Tuning a nanobody against an actinomycete VOC domain protein

The target is a VOC domain-containing protein from Actinomycetes, possibly just one domain of it: MTVTLNHTIVPAADHREAARFFASVMGLEELPPAGRNGHFAPVRVNDTLTLDFMTVTDPEGHHLAFDVDPATFDAILSRIRTAGIPYGNDPTRPDNSRTDHPLCPRGLFFQDETGNLYEVMSPA

The starting binder is a nanobody (VHH): QVQLVESGGGLVQPGGRLRLSCAASGFTFSTASMQWYRQSPGTERELVAAIYGPGGRTDYGDSVKGRFTISRDNAKTTVYLEMNSLKPEDTATYYCSARWVLQRYWGRGTQVTVSS

The two are predicted to dock like this:
Amino acid sequence: MTVTLNHTIVPAADHREAARFFASVMGLEELPPAGRNGHFAPVRVNDTLTLDFMTVTDPEGHHLAFDVDPATFDAILSRIRTAGIPYGNDPTRPDNSRTDHPLCPRGLFFQDETGNLYEVMSPA
Amino acid sequence: QVQLVESGGGLVQPGGRLRLSCAASGFTFSTASMQWYRQSPGTERELVAAIYGPGGRTDYGDSVKGRFTISRDNAKTTVYLEMNSLKPEDTATYYCSARWVLQRYWGRGTQVTVSS
């Protein structure tokens, strides 16, 4: 019997803006509004996982880490650099513009306006 | 070392105005969200205003909308609270707060007293 995470809530100052920001950086698909009164802005991560961005007062940011292949990492890094988004190689230094990650060959951290900390890790 | 230092509190008459400042250091200010909270004796801290990341989106508590304005100066690493049309109910200790890299930081607070 296998347990798979189907979805989780990601808090946001504005759920539509947060979903758009995350999806655009990661190269993922935004889905139509969901939940009662459209209070979720979903982003499909893969075939089995959806992130539901939800607007809350004074949101406490979450940390999410993603494994990607090297081509996907290159695309994400390119979009981050082009957009001028701060990024770094350590959760305490998410703005040093380095990708030499302590746990994998390449990785980076970046934040949205809410303070969610996104981590992207690549095997090469 | 994260530090948040509030200033600008004091005694003011009803209908008056004050400007609070919070000088921040020890973190990347431009990417942090900044808040003002307040607390009166016997109550929990309540959100007064928030300003998010570099885009400057703001939120306000219902009781202060239209009277208070939060703003930030990233070059000076300072967040402000402009307080107009002050009421006795605004009497409280006002705290600067920052959220940065999954952590919450607080200043020591500054007292605002609105009394005749």

Numbering runs sequentially along each chain, without an antibody scheme. Every structure and change in binding described here is computed rather than measured.

The site is mostly loops. The target offers acidic side chains (Asp14, Asp58, Asp95, Glu113), nonpolar proline rings (Pro59, Pro86, Pro94) and a patch of strand residues (His62, His63, Leu117). Each variant is made from and compared with the current lead, initially the starting nanobody.

We begin with Tyr52Leu in CDR2, where the tyrosine rests against target Ala13, Pro59 and Glu113. The replacement is predicted to weaken binding greatly. No reliable bound arrangement emerges, perhaps because branched leucine cannot reproduce the fit of a flat phenol ring.

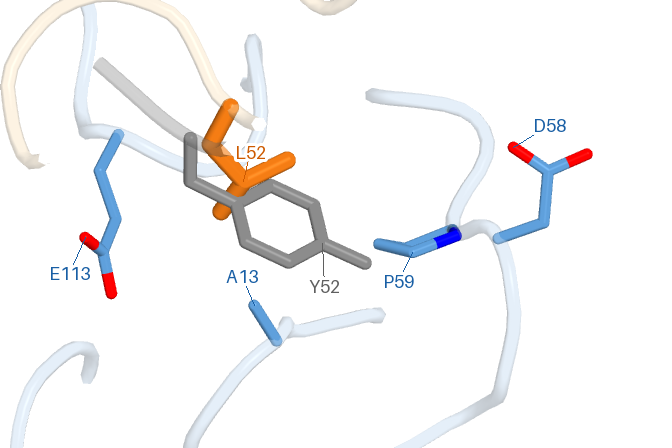
Tyr52Leu, with the old side chain gray, the new one orange, and target Ala13, Asp58, Pro59 and Glu113 blue. These views use one predicted model apiece and draw its polar contacts as dashes; the discussion ignores those that don't recur across predictions.

Ser33Ala removes a hydroxyl from a CDR1 residue that only grazes target Glu113 and Thr114. With it installed, the nanobody is expected to be an inferior binder. Alanine grazes the same residues, so the contacts do not explain the loss.

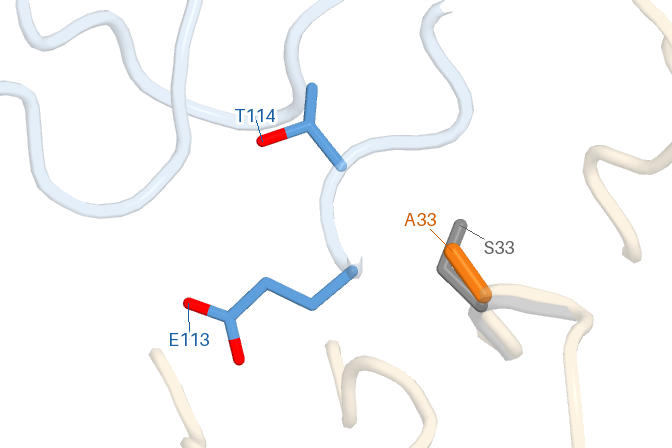
Ser33Ala beside target Glu113 and Thr114.

Tyr52Trp enlarges the ring lying against target Ala13, Pro59 and Glu113. With the current lead as the baseline, it sharply lowers predicted affinity. The nanobody can no longer be placed with confidence. Aromaticity alone seems insufficient, and tyrosine's size or hydroxyl probably matters.

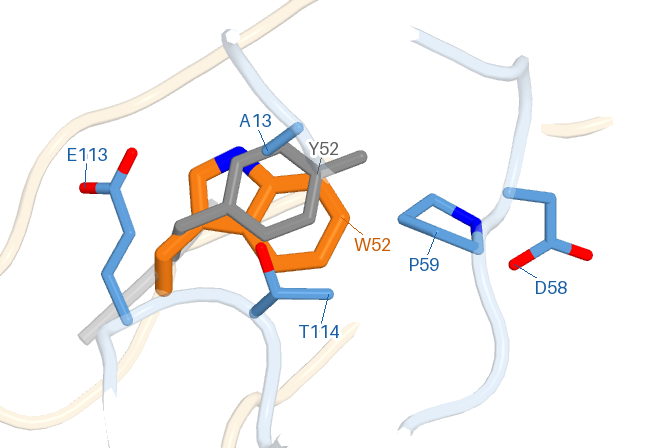
Tyr52Trp among target Ala13, Asp58, Pro59 and Glu113.

Ser33Leu puts a larger, nonpolar side chain at the edge of target Glu113 and Thr114. In the model it appears detrimental to binding. Leucine makes no more contact than serine, while binder Gln35 gains a hydrogen bond to target Asp58 and binder Arg99 loses its bond to that residue's backbone. The bulk may disturb its neighbors.

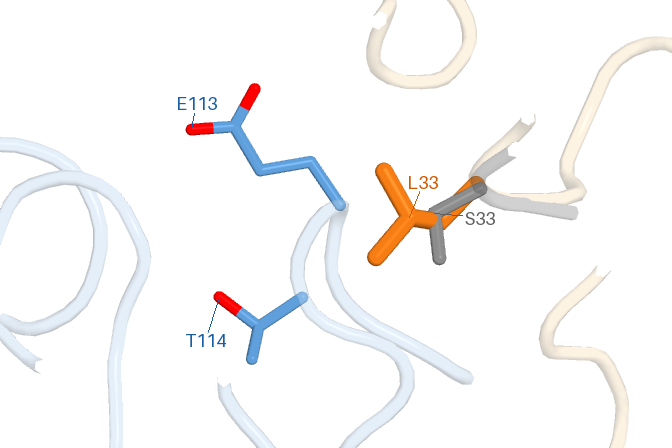
Ser33Leu beside target Glu113 and Thr114.

Arg57Lys alters a CDR2 arginine that lies against target Ala13 and forms salt bridges with target Asp14 and Glu113. Set against the current lead, its computed binding is far inferior. No dependable complex is obtained. Lysine keeps the charge, so arginine's broad guanidinium group may be needed to span the acids.

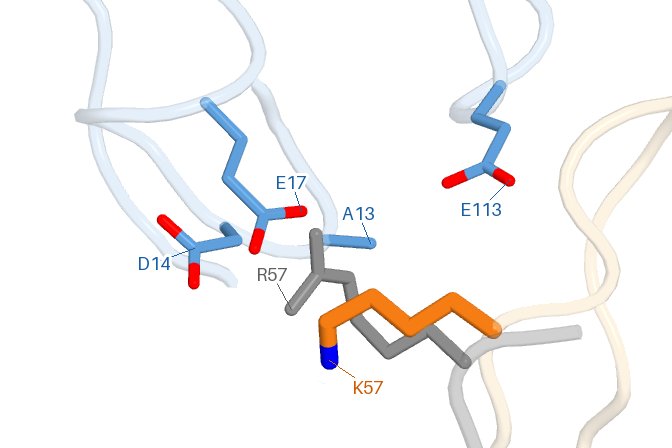
Arg57Lys facing target Ala13, Asp14, Glu17 and Glu113.

Trp100Val shrinks a CDR3 residue that merely brushes target Thr92. The variant is predicted to lose much of its affinity. Its placement is uncertain, which so slight a contact hardly explains. The large ring may support the shape of CDR3.

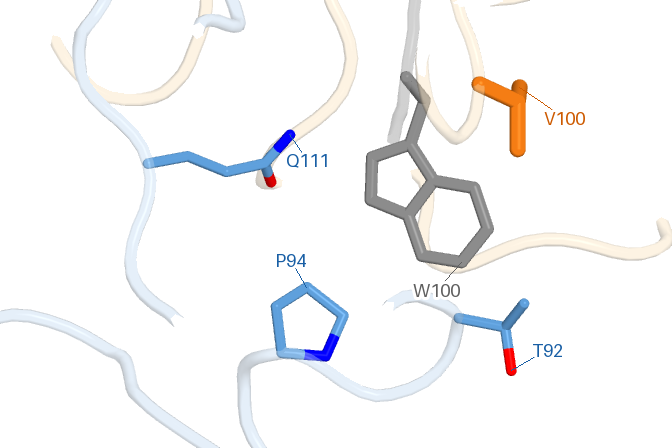
Trp100Val near target Thr92, Pro94 and Gln111.

Arg57Tyr substitutes a neutral ring for the arginine bridging target Asp14 and Glu113. It greatly weakens modelled binding. There is no trustworthy pose to inspect, but together with lysine it suggests that both charge and shape count here.

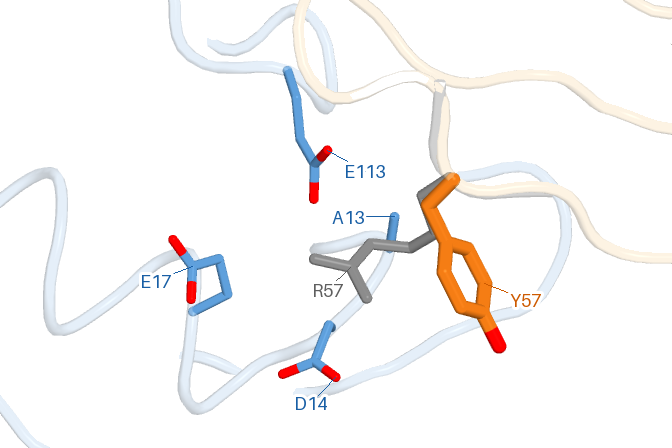
Arg57Tyr laid onto the current lead's pose, with target Ala13, Asp14, Glu17 and Glu113.

Trp100Gln puts a flexible amide where the indole brushes target Thr92. With it installed, the nanobody is expected to be a far poorer binder. No convincing complex results. Polar glutamine fares like nonpolar valine, which points toward the missing ring as the cause.

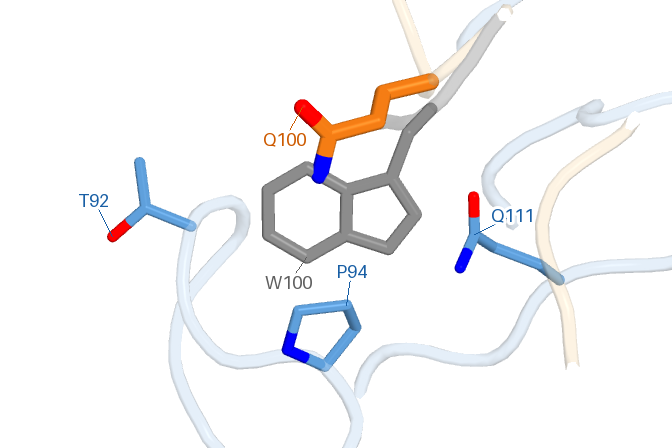
Trp100Gln laid onto the current lead's pose, with target Thr92, Pro94 and Gln111.

Thr31Arg lengthens and charges a CDR1 side chain resting on target Pro86. It keeps predicted affinity near baseline. Arginine still meets Pro86. Binder Tyr52 trades target Glu113 for Asp58, and binder Asp59 and Trp100 reach target Thr57 and Pro94, respectively. The charge finds no evident partner, and the replacement is not kept.

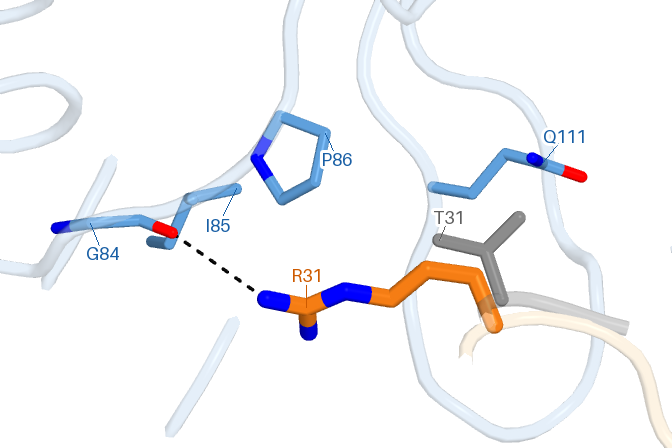
Thr31Arg beside target Gly84, Ile85, Pro86 and Gln111.

Trp100Phe places a smaller aromatic ring at the marginal contact with target Thr92. It appears detrimental to computed binding, though less so than valine or glutamine. Phenylalanine still brushes Thr92, but binder Arg57 leaves target Ala13 and binder Arg99 loses its hydrogen bond to the target Asp58 backbone. The smaller ring may only partly supply tryptophan's support.

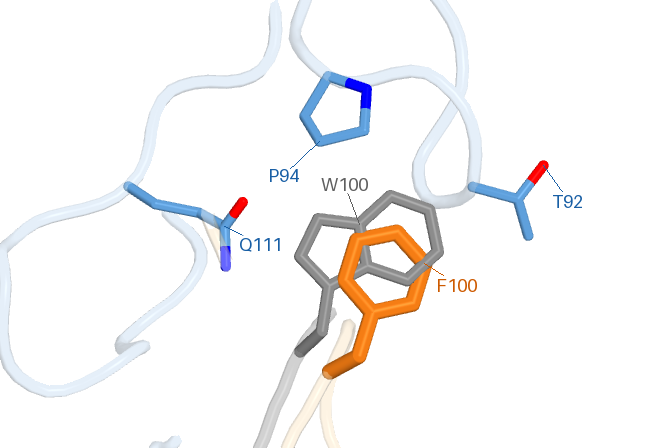
Trp100Phe near target Thr92, Pro94 and Gln111.

Pro54Phe changes a CDR2 residue that has no consistent contact with the target. Set against the current lead, its predicted binding is superior. Phenylalanine lies against target Pro86, Asp112 and Glu113, probably burying surface that proline cannot reach. This variant becomes the current lead.

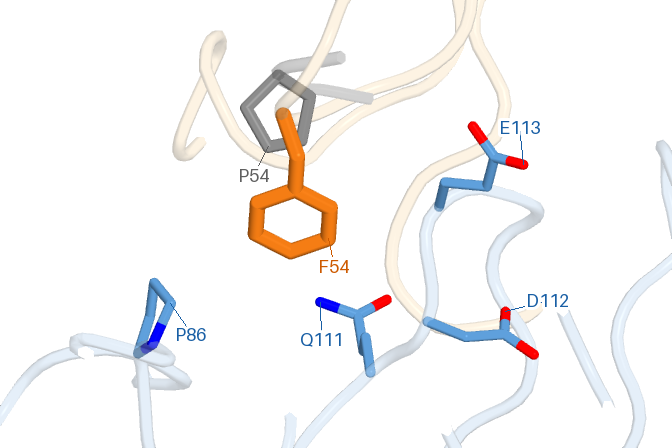
Pro54Phe with target Pro86, Gln111, Asp112 and Glu113.

Thr31Val exchanges a hydroxyl for a methyl on a residue that now only skims target Pro86 and Gln111. The variant is predicted to gain affinity. Valine settles against both, plausibly because a compact hydrocarbon suits the proline ring. Binder Arg57, Asp59 and Trp100 also gain contact with target Glu17, Thr57 and Asp95, respectively. The current lead is now Pro54Phe + Thr31Val.

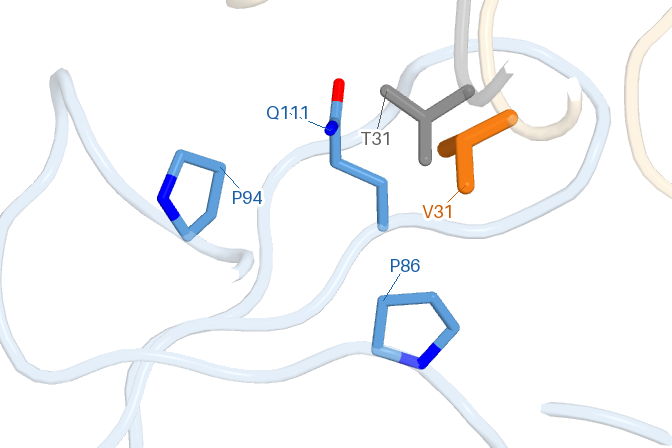
Thr31Val with target Pro86, Pro94 and Gln111.

Arg104Phe replaces a CDR3 arginine that forms a salt bridge with target Asp58. It is predicted to weaken binding severely. The bound arrangement becomes uncertain, likely because a neutral ring cannot pair with the carboxylate.

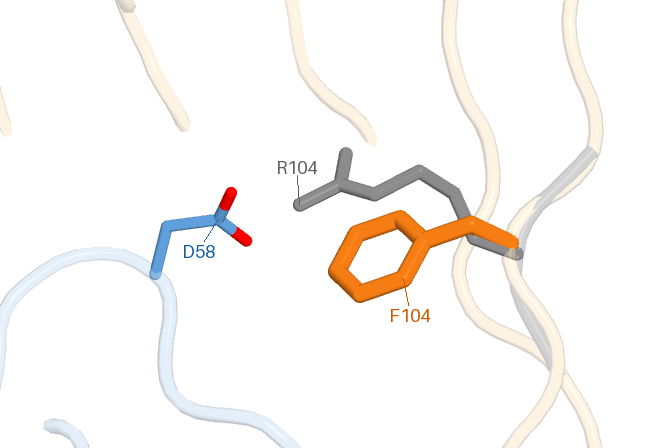
Arg104Phe laid onto the current lead's pose, with target Asp58.

Leu102Ile moves the branch point of a CDR3 side chain nestled against target Gly61, His62, His63 and Leu117. With it installed, the nanobody is modelled as an inferior binder. Isoleucine loses His63, and binder Arg57 leaves target Glu17, although binder Vall01 reaches target Pro91. Branching nearer the backbone seems to fill this patch less well.

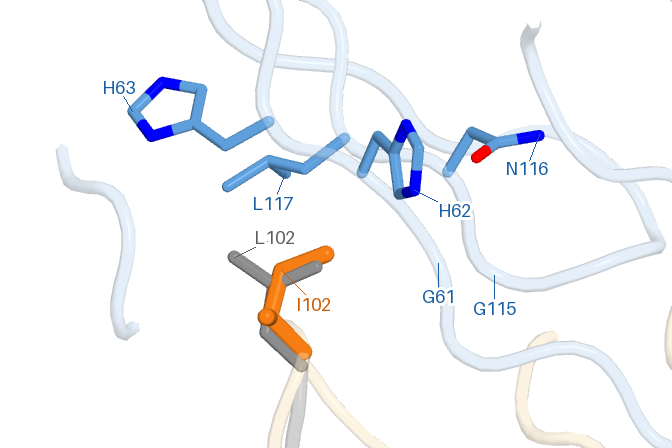
Leu102Ile among target Gly61, His62, His63 and Leu117.

Ser33Arg brings a long cation to the position grazing target Glu113 and Thr114. Relative to the current lead, predicted affinity stays about level. Arginine forms a salt bridge with target Asp58, rests on target Pro59 and hydrogen bonds to the target backbone at Pro59 and Thr114. However, binder Gln35 and Tyr52 lose their packing against Asp58, and Tyr52 its hydrogen bond to that backbone. Gains and losses may cancel, and serine stays.

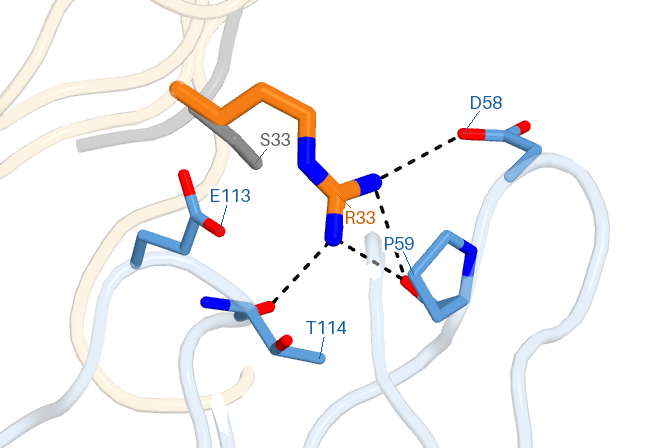
Ser33Arg with target Asp58, Pro59, Glu113 and Thr114.

Ser30Thr adds a methyl to a CDR1 residue without lasting target contact. It appears inconsequential for modelled binding. Threonine also stays off the interface, which probably explains the result, and it is not carried forward.

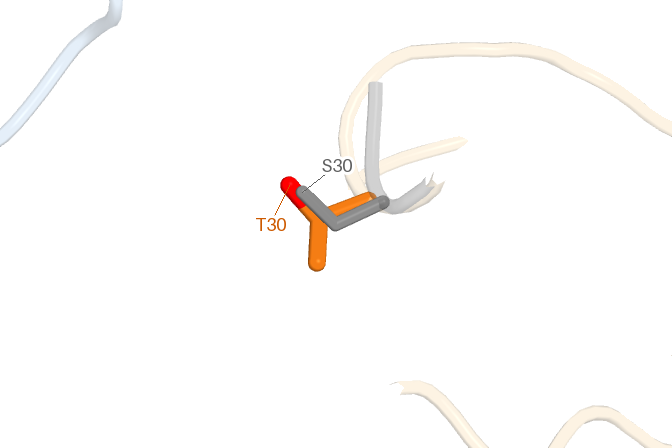
Ser30Thr, with no target residue close enough to draw.

Ser33Thr keeps the hydroxyl near target Glu113 and Thr114 and adds a branch. Set against the current lead, its computed binding is inferior. Threonine hydrogen bonds to the Glu113 backbone, but binder Gln35 and Tyr52 lose the same contacts with target Asp58 as with arginine. The new bond presumably compensates too little.

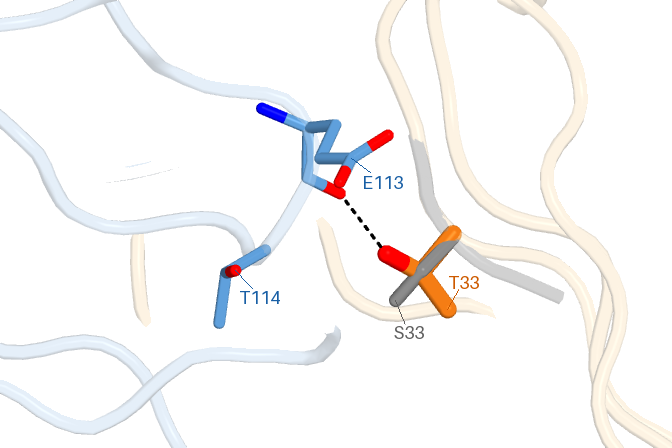
Ser33Thr beside target Glu113 and Thr114.

Trp100Phe returns, now in a lead whose tryptophan lies against target Pro94 and Asp95. The variant is expected to keep roughly the affinity of the current lead. Phenylalanine meets target Thr92 and Pro94. Binder Thr28 and Val31 also reach Pro94, and binder Arg57 packs against target Glu113. In exchange, Thr28 loses its hydrogen bond to target Asp95, and Val31 leaves target Pro86 and Gln111. This repacking may absorb a replacement that was costly earlier. Tryptophan is retained.

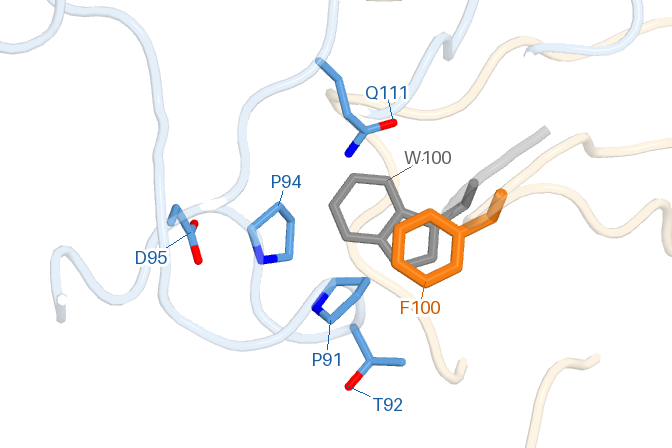
Trp100Phe with target Pro91, Thr92, Pro94, Asp95 and Gln111.

The best design is Pro54Phe + Thr31Val, predicted to bind far better than the start, with a confidently modelled interface: QVQLVESGGGLVQPGGRLRLSCAASGFTFSVASMQWYRQSPGTERELVAAIYGFGGRTDYGDSVKGRFTISRDNAKTTVYLEMNSLKPEDTATYYCSARWVLQRYWGRGTQVTVSS

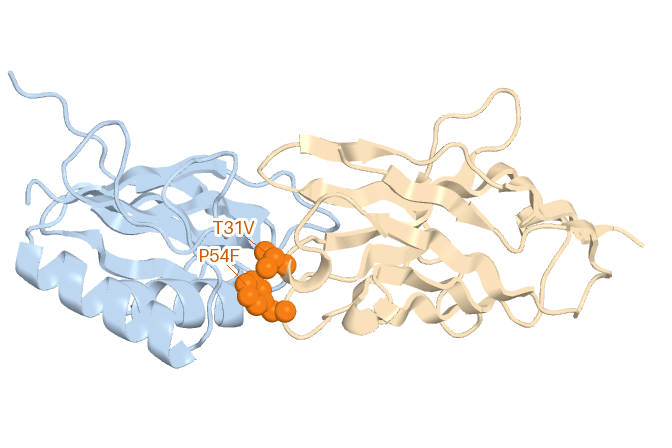
The final complex, with the target pale blue, the binder pale orange, and binder Val31 and Phe54 as orange spheres.

The predictions favor a binder that meets the target's acids with arginines: Arg57 for target Asp14 and Glu113, and Arg99 and Arg104 for target Asp58, which also accepts hydrogen bonds from binder Gln35 and Tyr37. The roles of Gln35, Tyr37 and Arg99 rest on modelled contacts alone. Around these charges, the predictions favor close packing: tyrosine at binder position 52 against target Pro59, leucine at 102 on the histidine patch, an aromatic ring at 100 (most dependably tryptophan), and nonpolar Val31 and Phe54 around target Pro86.

They argue against replacing binder Arg57, even with lysine, against neutralizing Arg104, and against resizing Tyr52 or removing the ring at 100. At binder position 33, nothing tried improves on serine, so a new contact should be weighed against those it displaces around target Asp58.